Mutating an antibody Fv against a Mesorhizobium recombinase family protein

An arginine on one of the target's helices is the landmark of this site: in the starting design, both antibody chains reach it. The target is a recombinase family protein from Mesorhizobium, possibly a single domain of it.

Target sequence: MSIEEADRFAQTVLPIIASIQVSGIASLRGLAIALNNRGVRTARGGRWQVSNVRNILARQSPANLLL

Starting design: VH: EVQLVESGGGLVQPGGSLRLSCAASGFTLRRYFMNWVRQAPGKGLEWVGEIVYFYYRTTTHYAESVKGRFTISRDDSKNSLYLQMNSLKTEDTAVYYCARVRNWPFGRYGFDYGLDPWGQGTTVTVSS VL: DIVMTQTPLSLSVTPGQPASISCKSSQSLDDDDGNTDLNWVLQKPGQSPQRLIYEVSNRASGVPDRFSGSGSGTDFTLKISRVEAEDVGVYYCMQTFDEPTFGQGTKLEIK

Computed backbone of the complex, before any changes:
Amino acid sequence: MSIEEADRFAQTVLPIIASIQVSGIASLRGLAIALNNRGVRTARGGRWQVSNVRNILARQSPANLLL
Amino acid sequence: EVQLVESGGGLVQPGGSLRLSCAASGFTLRRYFMNWVRQAPGKGLEWVGEIVYFYYRTTTHYAESVKGRFTISRDDSKNSLYLQMNSLKTEDTAVYYCARVRNWPFGRYGFDYGLDPWGQGTTVTVSS
Amino acid sequence: DIVMTQTPLSLSVTPGQPASISCKSSQSLDDDDGNTDLNWVLQKPGQSPQRLIYEVSNRASGVPDRFSGSGSGTDFTLKISRVEAEDVGVYYCMQTFDEPTFGQGTKLEIK
Repeated sequence: MSIEEADRFAQTVLPIIASIQVSGIASLRGLAIALNNRGVRTARGGRWQVSNVRNILARQSPANLLL
Repeated sequence: EVQLVESGGGLVQPGGSLRLSCAASGFTLRRYFMNWVRQAPGKGLEWVGEIVYFYYRTTTHYAESVKGRFTISRDDSKNSLYLQMNSLKTEDTAVYYCARVRNWPFGRYGFDYGLDPWGQGTTVTVSS
Repeated sequence: DIVMTQTPLSLSVTPGQPASISCKSSQSLDDDDGNTDLNWVLQKPGQSPQRLIYEVSNRASGVPDRFSGSGSGTDFTLKISRVEAEDVGVYYCMQTFDEPTFGQGTKLEIK
């Protein structure tokens, strides 16, 4: 998967993760479980694990981190 | 120069509490995943926990051995990371290090989750 | 937890000779994003740990090219082509596929 594809995929998932966090789920494992329960799949169509969630969070925009 | 400096270690009795600090310089702490790692005397390295900043929220996770007793937090105005340790046990005796995850941010291929830099460590002794 | 098993736990090497350290994980460290989440860390005597190799085979800045890493899946190796006195210390593998865990460490000494 290209860098551009990985970044685009992350942009589709990051808002979903943000909404899950608003519901009170704060752990990487909890986020993975919540994504799976919502039927969201990884870029390759797999189920979410902690490593996948960590990789997505690492692709958040640097501008969002400066605030 | 990128640096991490831990402080707040000391002698404490079992059941006690202690708060460790990690001051970061040369980089903005909230831009990175941050870890605490400990090393018991004469033993190997043991991961303690990780804190991640995302959409103005904090995500943390902990080793099973410390879950429910230890809490990682940060103060962005001081560019500092903290480890609050409660209900301390003798097996918590160790040198505690903070370490930065050196990740490749947005727009890069692959991720580097290696720990760089590490602080110098601060010693916690839990003894009667 | 992913268990990381290092062998040997101790090495004694004549200067100029090669050294090899094995690290085995209890499950594959290859993730769906194309990363293999295996790192090597060195702790020299009396010092804090330092990053040596990331993502199996990439040397950290300042690490000499006599250090090389290889492997995939569950089996990984760190090699030092010609051991020097400054290489003494304890070598740890560390996985970052899930909650990080370290191998037991391999102590390298000079004969």

All structures and binding outcomes here are computational estimates, and none has been measured. Binder residues are marked VH or VL, and unmarked residues are the target's. Numbering runs sequentially along each chain rather than by an antibody scheme. Each trial is made from and compared with the working design, the best so far.

1. What does VH G107Y do in CDR-H3? Result: It is predicted to be harmless, with no gain, and is not kept. The glycine only grazes R59, and the tyrosine finds no lasting partner, so the added ring appears to go unused. Some contacts with L65 and L66 disappear at no evident cost.

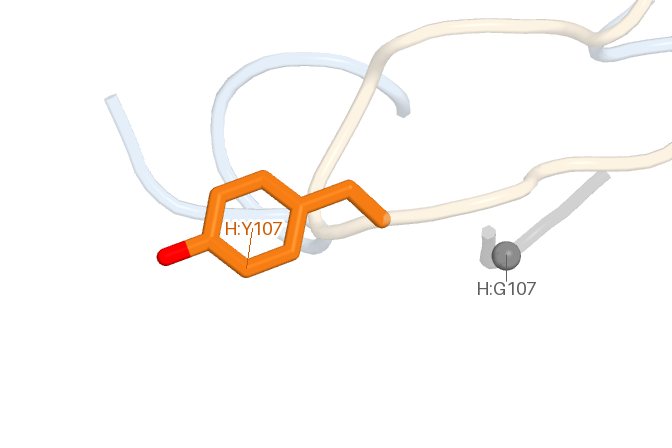
VH G107Y is shown with the old binder laid onto the new pose, the old side chain gray and the new one orange; target residues, blue in close-ups, are too distant to be drawn. These views use one predicted model apiece and draw its polar contacts as dashes; the text goes by what most predictions agree on, which may be fewer bonds.

2. How does VH Y113E, also in CDR-H3, fare? Result: The mutation is predicted to be neutral, and the working design stays the same. The tyrosine lies against R54 and hydrogen-bonds to N55 and the backbone of both residues. Glutamate forms a salt bridge with R54 instead. Contacts appear at R44, G46 and N52 while VH R30 releases L67, suggesting an even trade.

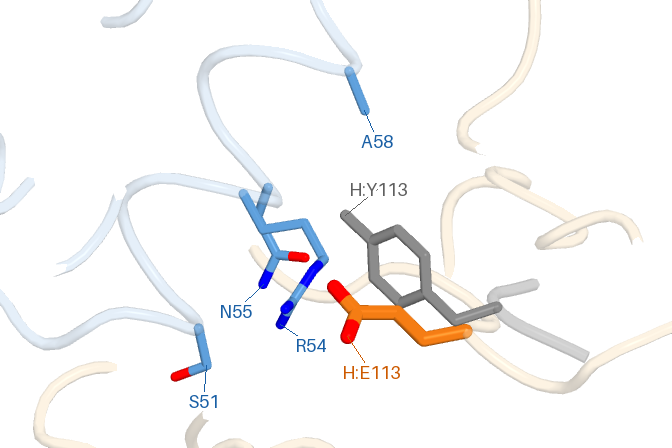
VH Y113E is shown with target S51, R54, N55 and A58.

3. What follows from VH V52F + VH Y109W, in CDR-H2 and CDR-H3? Result: The pair is predicted to be helpful and enters the working design. Valine hardly reaches L57, whereas phenylalanine rests against L28 and L57. Tyrosine only brushes M1 and R59, whereas tryptophan meets M1, A6, A43 and R44, and its backbone hydrogen-bonds to N55. CDR-L1 also gains contacts, including a hydrogen bond from VL D33 to T42. The larger side chains probably fill spare space, but neither can be credited alone.

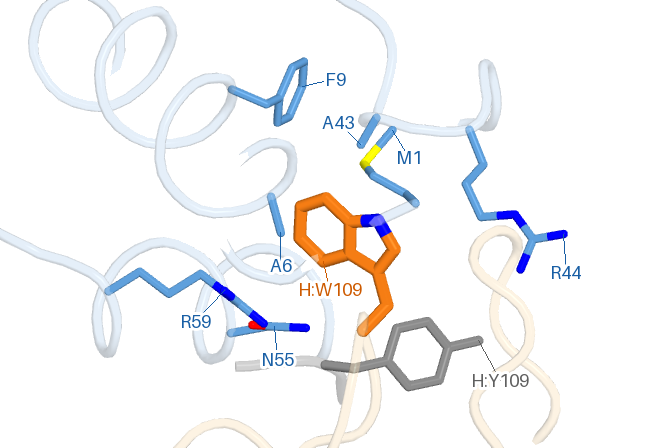
VH Y109W is shown with target M1, A6, A43, R44, N55 and R59, the old binder laid onto the new pose.

4. What is the effect of VH Y113S in CDR-H3? Result: Serine is predicted to be helpful and is carried forward. The tyrosine touches R54 and N55 and bonds to the N55 backbone, while serine has no stable contact. Elsewhere, VH Y55 gains N64, VH R108 loses M1 and VH W109 loses R44. These contacts do not readily explain the gain. Since glutamate is tolerated too, the ring seems dispensable, and a small residue may let the loop settle better.

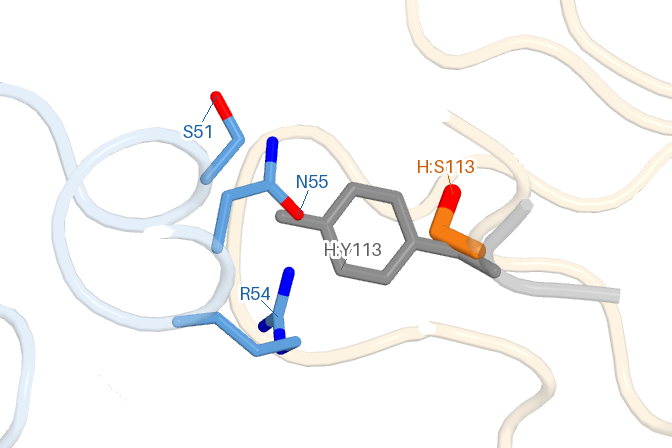
VH Y113S is shown with target S51, R54 and N55.

5. How does the design respond to VH F106K in CDR-H3? Result: This mutation is predicted to be harmful and is dropped. Phenylalanine lies against D7, S61 and P62, but lysine holds none of them, even the acidic D7. New hydrogen bonds from CDR-L1 do not make up the difference. A flexible, charged chain may be a poor substitute for a ring in this loop.

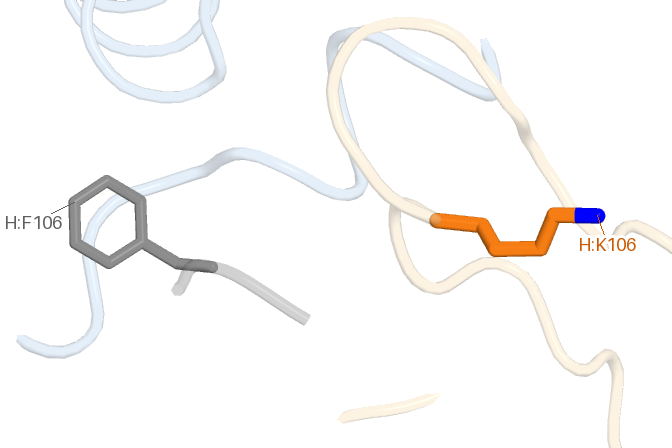
VH F106K is shown with the old binder laid onto the new pose and no target residue near enough to draw.

6. What happens with VH Y56R in CDR-H2? Result: Predicted to be helpful, arginine joins the working design. Tyrosine touches N64 and L67, and arginine retains only L67. However, the backbones of VH F54 and VH Y55 now hydrogen-bond to Q21, and VH R57 reaches A26, although VH Y55 leaves L14. The benefit plausibly comes from how the surrounding loop sits.

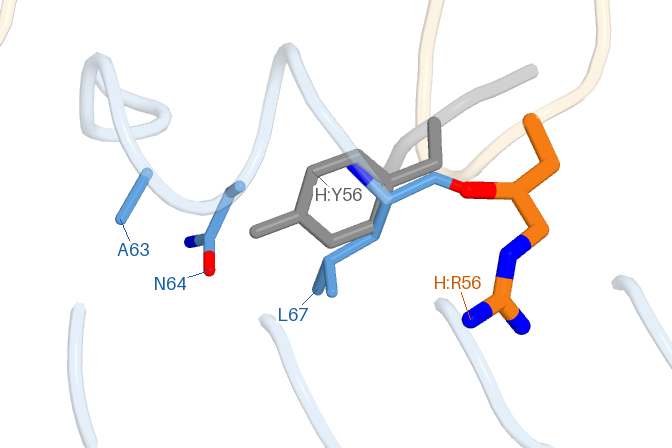
VH Y56R is shown with target A63, N64 and L67.

7. What about VH R56L at the same position? Result: Leucine is predicted to be harmful, so arginine stays. Both touch L67, and leucine might seem its natural partner. Yet the neighbouring backbone bonds to Q21 vanish, as does the contact between VH R57 and A26. This supports the idea that the position acts through the loop's placement.

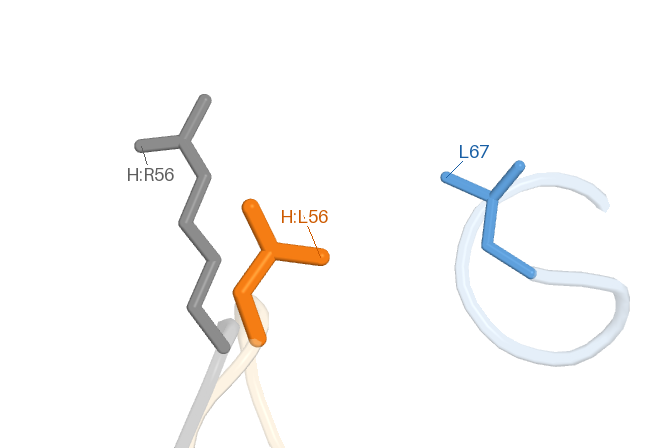
VH R56L is shown with target L67.

8. What comes of VH F54H + VL D37L, in CDR-H2 and CDR-L1? Result: The combination is predicted to be very harmful and is discarded. Phenylalanine nestles among L14, I17, A18, L57 and Q60. The smaller, more polar histidine bonds to Q21 but loses L14 and A18, and VH Y55 loses its own Q21 bond. In VL, leucine touches S51 where aspartate hydrogen-bonds to it. Poorer coverage of the hydrophobic patch is a likely cause, though the mutations are not tested separately.

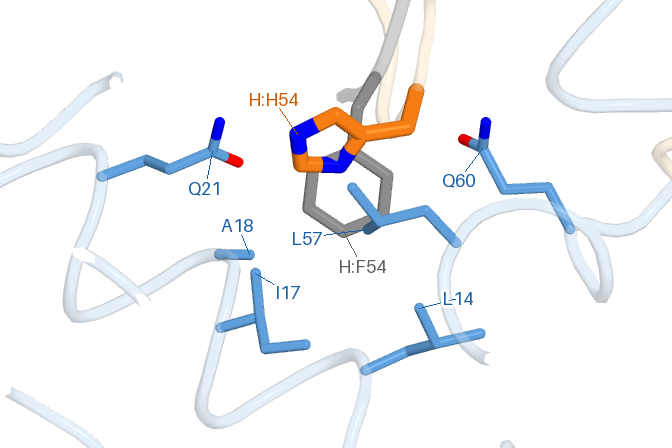
VH F54H is shown with target L14, I17, A18, Q21, L57 and Q60.

9. How does VH F54Y + VL P100S, in CDR-H2 and CDR-L3, compare? Result: It is predicted to be strongly harmful, and neither mutation is kept. Tyrosine covers the same patch as phenylalanine and adds a hydrogen bond to the L14 backbone, but the loop's backbone bonds to Q21 are lost. Proline only skims R54, and serine has no lasting contact. The hydroxyl may fit badly in a greasy patch, or losing proline may loosen CDR-L3; this trial cannot say which.

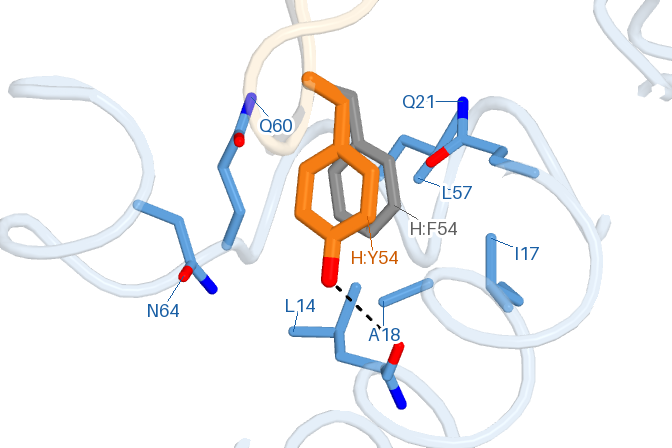
VH F54Y is shown with target L14, I17, A18, Q21, L57 and Q60.

10. What does VH Y53W + VH Y55L do within CDR-H2? Result: Together they are predicted to be harmful, and both tyrosines remain. Tryptophan preserves the backbone bond to Q60 and the contact with L65. Leucine still touches A18 and adds N64, but both its backbone and that of VH F54 let go of Q21. Either mutation could be shifting the loop.

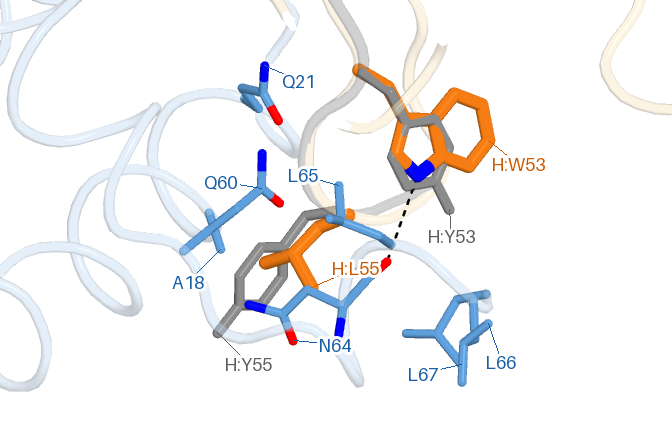
VH Y53W + VH Y55L is shown with target A18, Q21, Q60, N64 and L65.

11. What is the outcome of VL D37Q in CDR-L1? Result: Glutamine is predicted to be harmless, but offers no advantage and is not adopted. Simple contact with S51 replaces aspartate's hydrogen bond. That bond therefore seems expendable, which hints, without proving it, that VH F54H is the larger problem in trial 8.

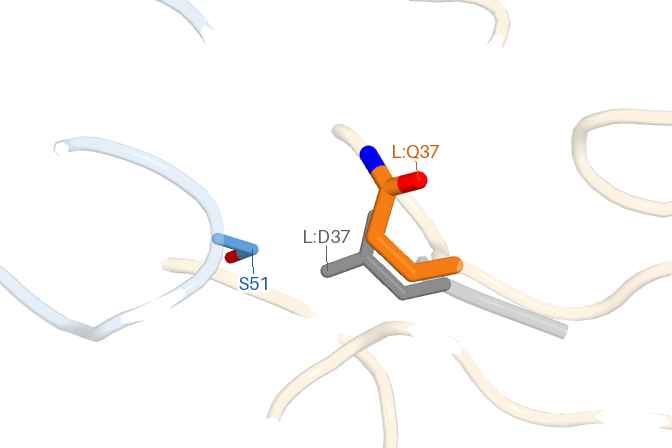
VL D37Q is shown with target S51.

12. How does VL D33L, in the same loop, turn out? Result: It is predicted to be very harmful, so aspartate is retained. Aspartate hydrogen-bonds to T42 and lies against R44. Leucine touches T42, R44 and N52 and bonds to R44 through its backbone, but gives up the T42 bond and the negative charge. A polar, basic patch probably suits an acidic residue better. Across the interface, the CDR-H2 backbone bonds to Q21 also disappear.

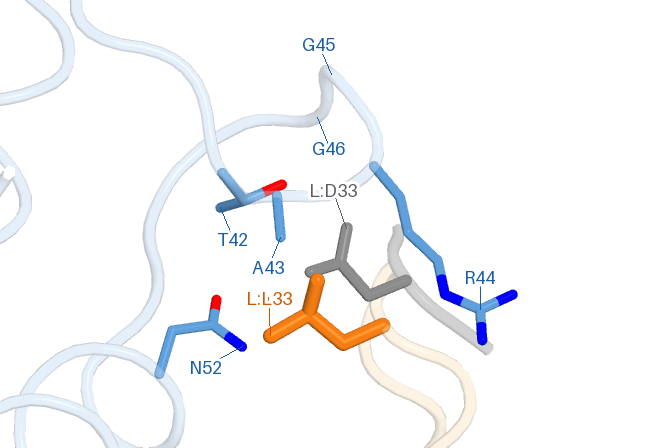
VL D33L is shown with target T42, A43, R44, G45, G46 and N52.

13. What does VH Y53N bring to CDR-H2? Result: Asparagine is predicted to be harmful and is set aside. The backbone bond to Q60 survives, but the shorter side chain misses L65. Nearby, VH F54 loses its bond to Q21, and the VH Y55 backbone switches from Q21 to Q60. The tyrosine may both cover L65 and position the loop.

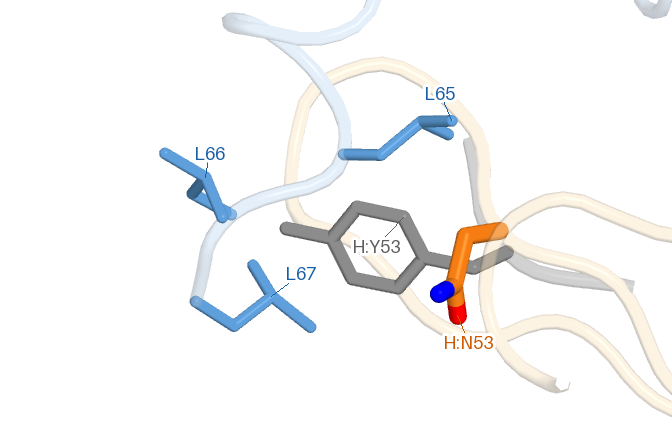
VH Y53N is shown with target L65, L66 and L67.

14. And VH Y53L at that position? Result: This too is predicted to be harmful, leaving the working design unchanged. Like asparagine, leucine keeps the Q60 bond and loses L65, with the same rearrangement around Q21. Hydrophobicity alone appears insufficient, and the reach and flat shape of tyrosine may be what matter.

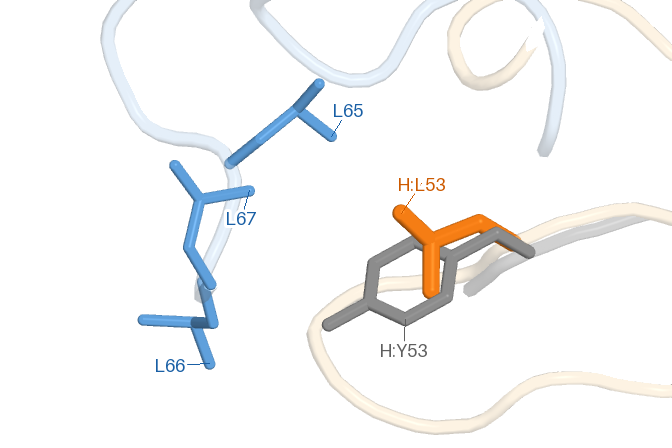
VH Y53L is shown with target L65, L66 and L67.

15. What happens with VH Y53N + VH F106G, spanning CDR-H2 and CDR-H3? Result: The pair is predicted to be harmful and is not carried forward. Asparagine again keeps Q60 and loses L65, and the backbone bonds to Q21 go. VH F106 has no stable target contact in the current working design, nor does glycine. Since VH Y53N is unfavorable by itself, glycine's share is unclear.

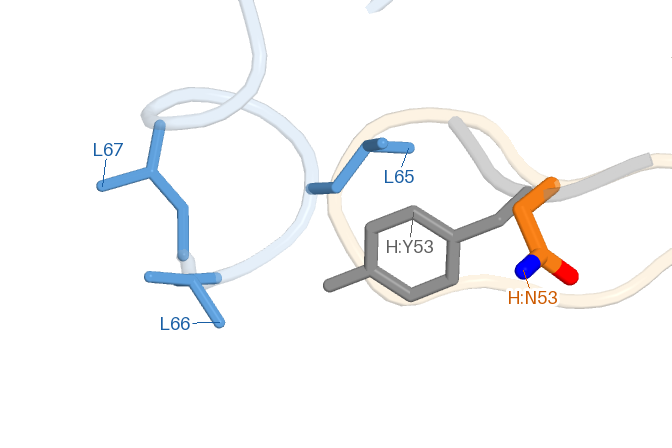
VH Y53N, from the paired mutations, is shown with target L65, L66 and L67.

16. What is the effect of VH N103S in CDR-H3? Result: The swap is predicted to be harmless, though no better, and asparagine stays. It rests against A58, which the shorter serine scarcely reaches. That contact seems to contribute little.

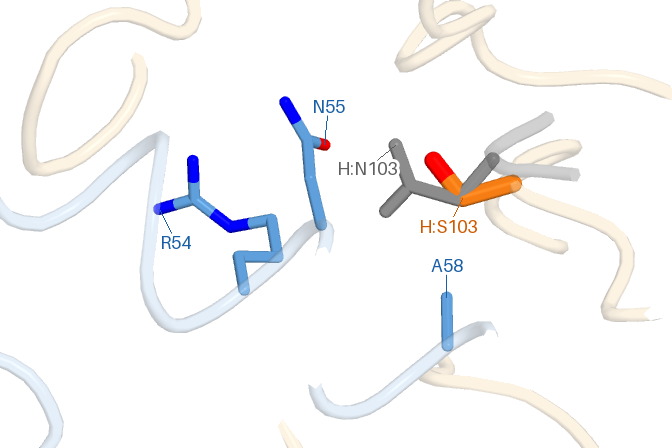
VH N103S is shown with target R54, N55 and A58.

17. How does VH F33A + VH Y53M, in CDR-H1 and CDR-H2, fare? Result: Predicted to be severely harmful, the pair is dropped. Phenylalanine spans L28, R54 and L57, and alanine holds none of them. Methionine keeps the Q60 backbone bond but loses L65, and the loop's bonds to Q21 disappear. Removing both rings probably leaves hydrophobic surface uncovered, although neither mutation's cost is isolated.

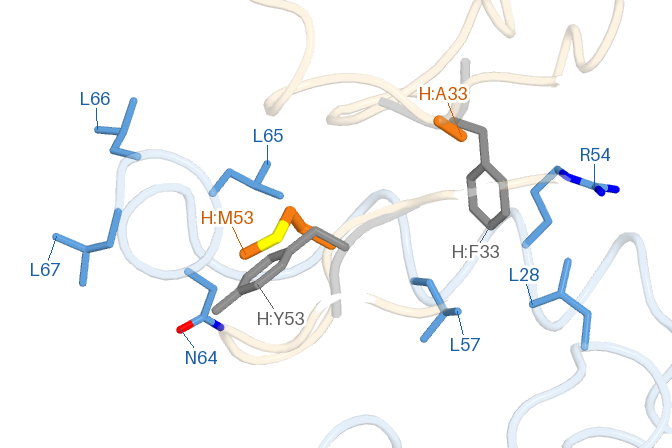
VH F33A + VH Y53M is shown with target L28, R54, L57 and L65.

18. What does VH F106I do in CDR-H3? Result: Isoleucine is predicted to be harmful, and phenylalanine remains. Neither has a lasting hold on the target, and the only change is a new contact between VH R108 and A6, so the contacts do not explain the outcome. A role for the ring in shaping the loop would fit all the replacements tried, but is conjecture.

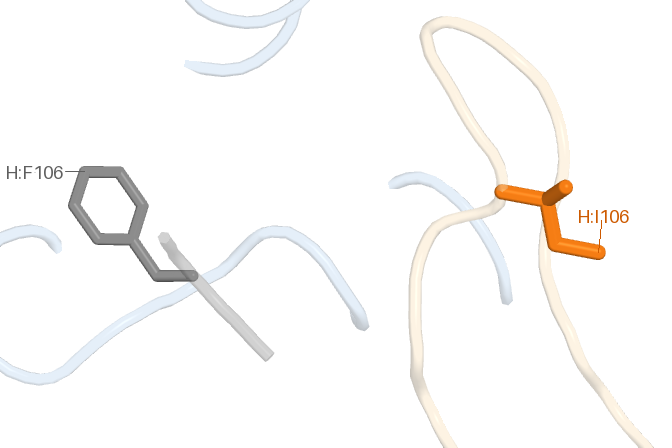
VH F106I is shown with the old binder laid onto the new pose and no target residue near enough to draw.

The best design overall carries VH V52F + VH Y56R + VH Y109W + VH Y113S, from trials 3, 4 and 6. It is predicted to bind far better than the starting design, with moderate confidence in the modelled interface.

Final design: VH: EVQLVESGGGLVQPGGSLRLSCAASGFTLRRYFMNWVRQAPGKGLEWVGEIFYFYRRTTTHYAESVKGRFTISRDDSKNSLYLQMNSLKTEDTAVYYCARVRNWPFGRWGFDSGLDPWGQGTTVTVSS VL: DIVMTQTPLSLSVTPGQPASISCKSSQSLDDDDGNTDLNWVLQKPGQSPQRLIYEVSNRASGVPDRFSGSGSGTDFTLKISRVEAEDVGVYYCMQTFDEPTFGQGTKLEIK

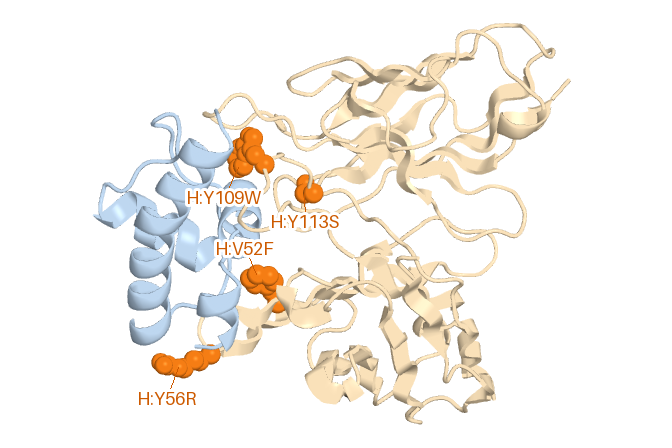
The whole final complex is shown with the target pale blue, the binder pale orange and the side chains that differ from the start as orange spheres.

Against this target, the predictions favor aromatic side chains over the hydrophobic surfaces: VH F54 among L14, I17, A18 and L57, VH Y53 on L65, and VH F33 across L28, R54 and L57. VH F52 on L57 and VH W109 on M1 and A6 are favored as a pair. Of these positions, only VH Y53 is tested alone. Arginine is the preferred residue of those tried at VH position 56, apparently because it helps the CDR-H2 backbone bond to Q21, an arrangement lost in most of the later harmful trials.

On the polar side, the predictions favor an acidic VL D33 beside T42 and R44, and a small serine at VH position 113. R54 keeps its salt bridge with VH E50 and its bond to the VL T96 backbone, though neither partner is tested. VL D37 and VH N103 tolerate modest changes. The predictions argue against making VL D33 hydrophobic, removing the ring from VH Y53 or VH F106 and, less certainly, putting a more polar ring in place of VH F54.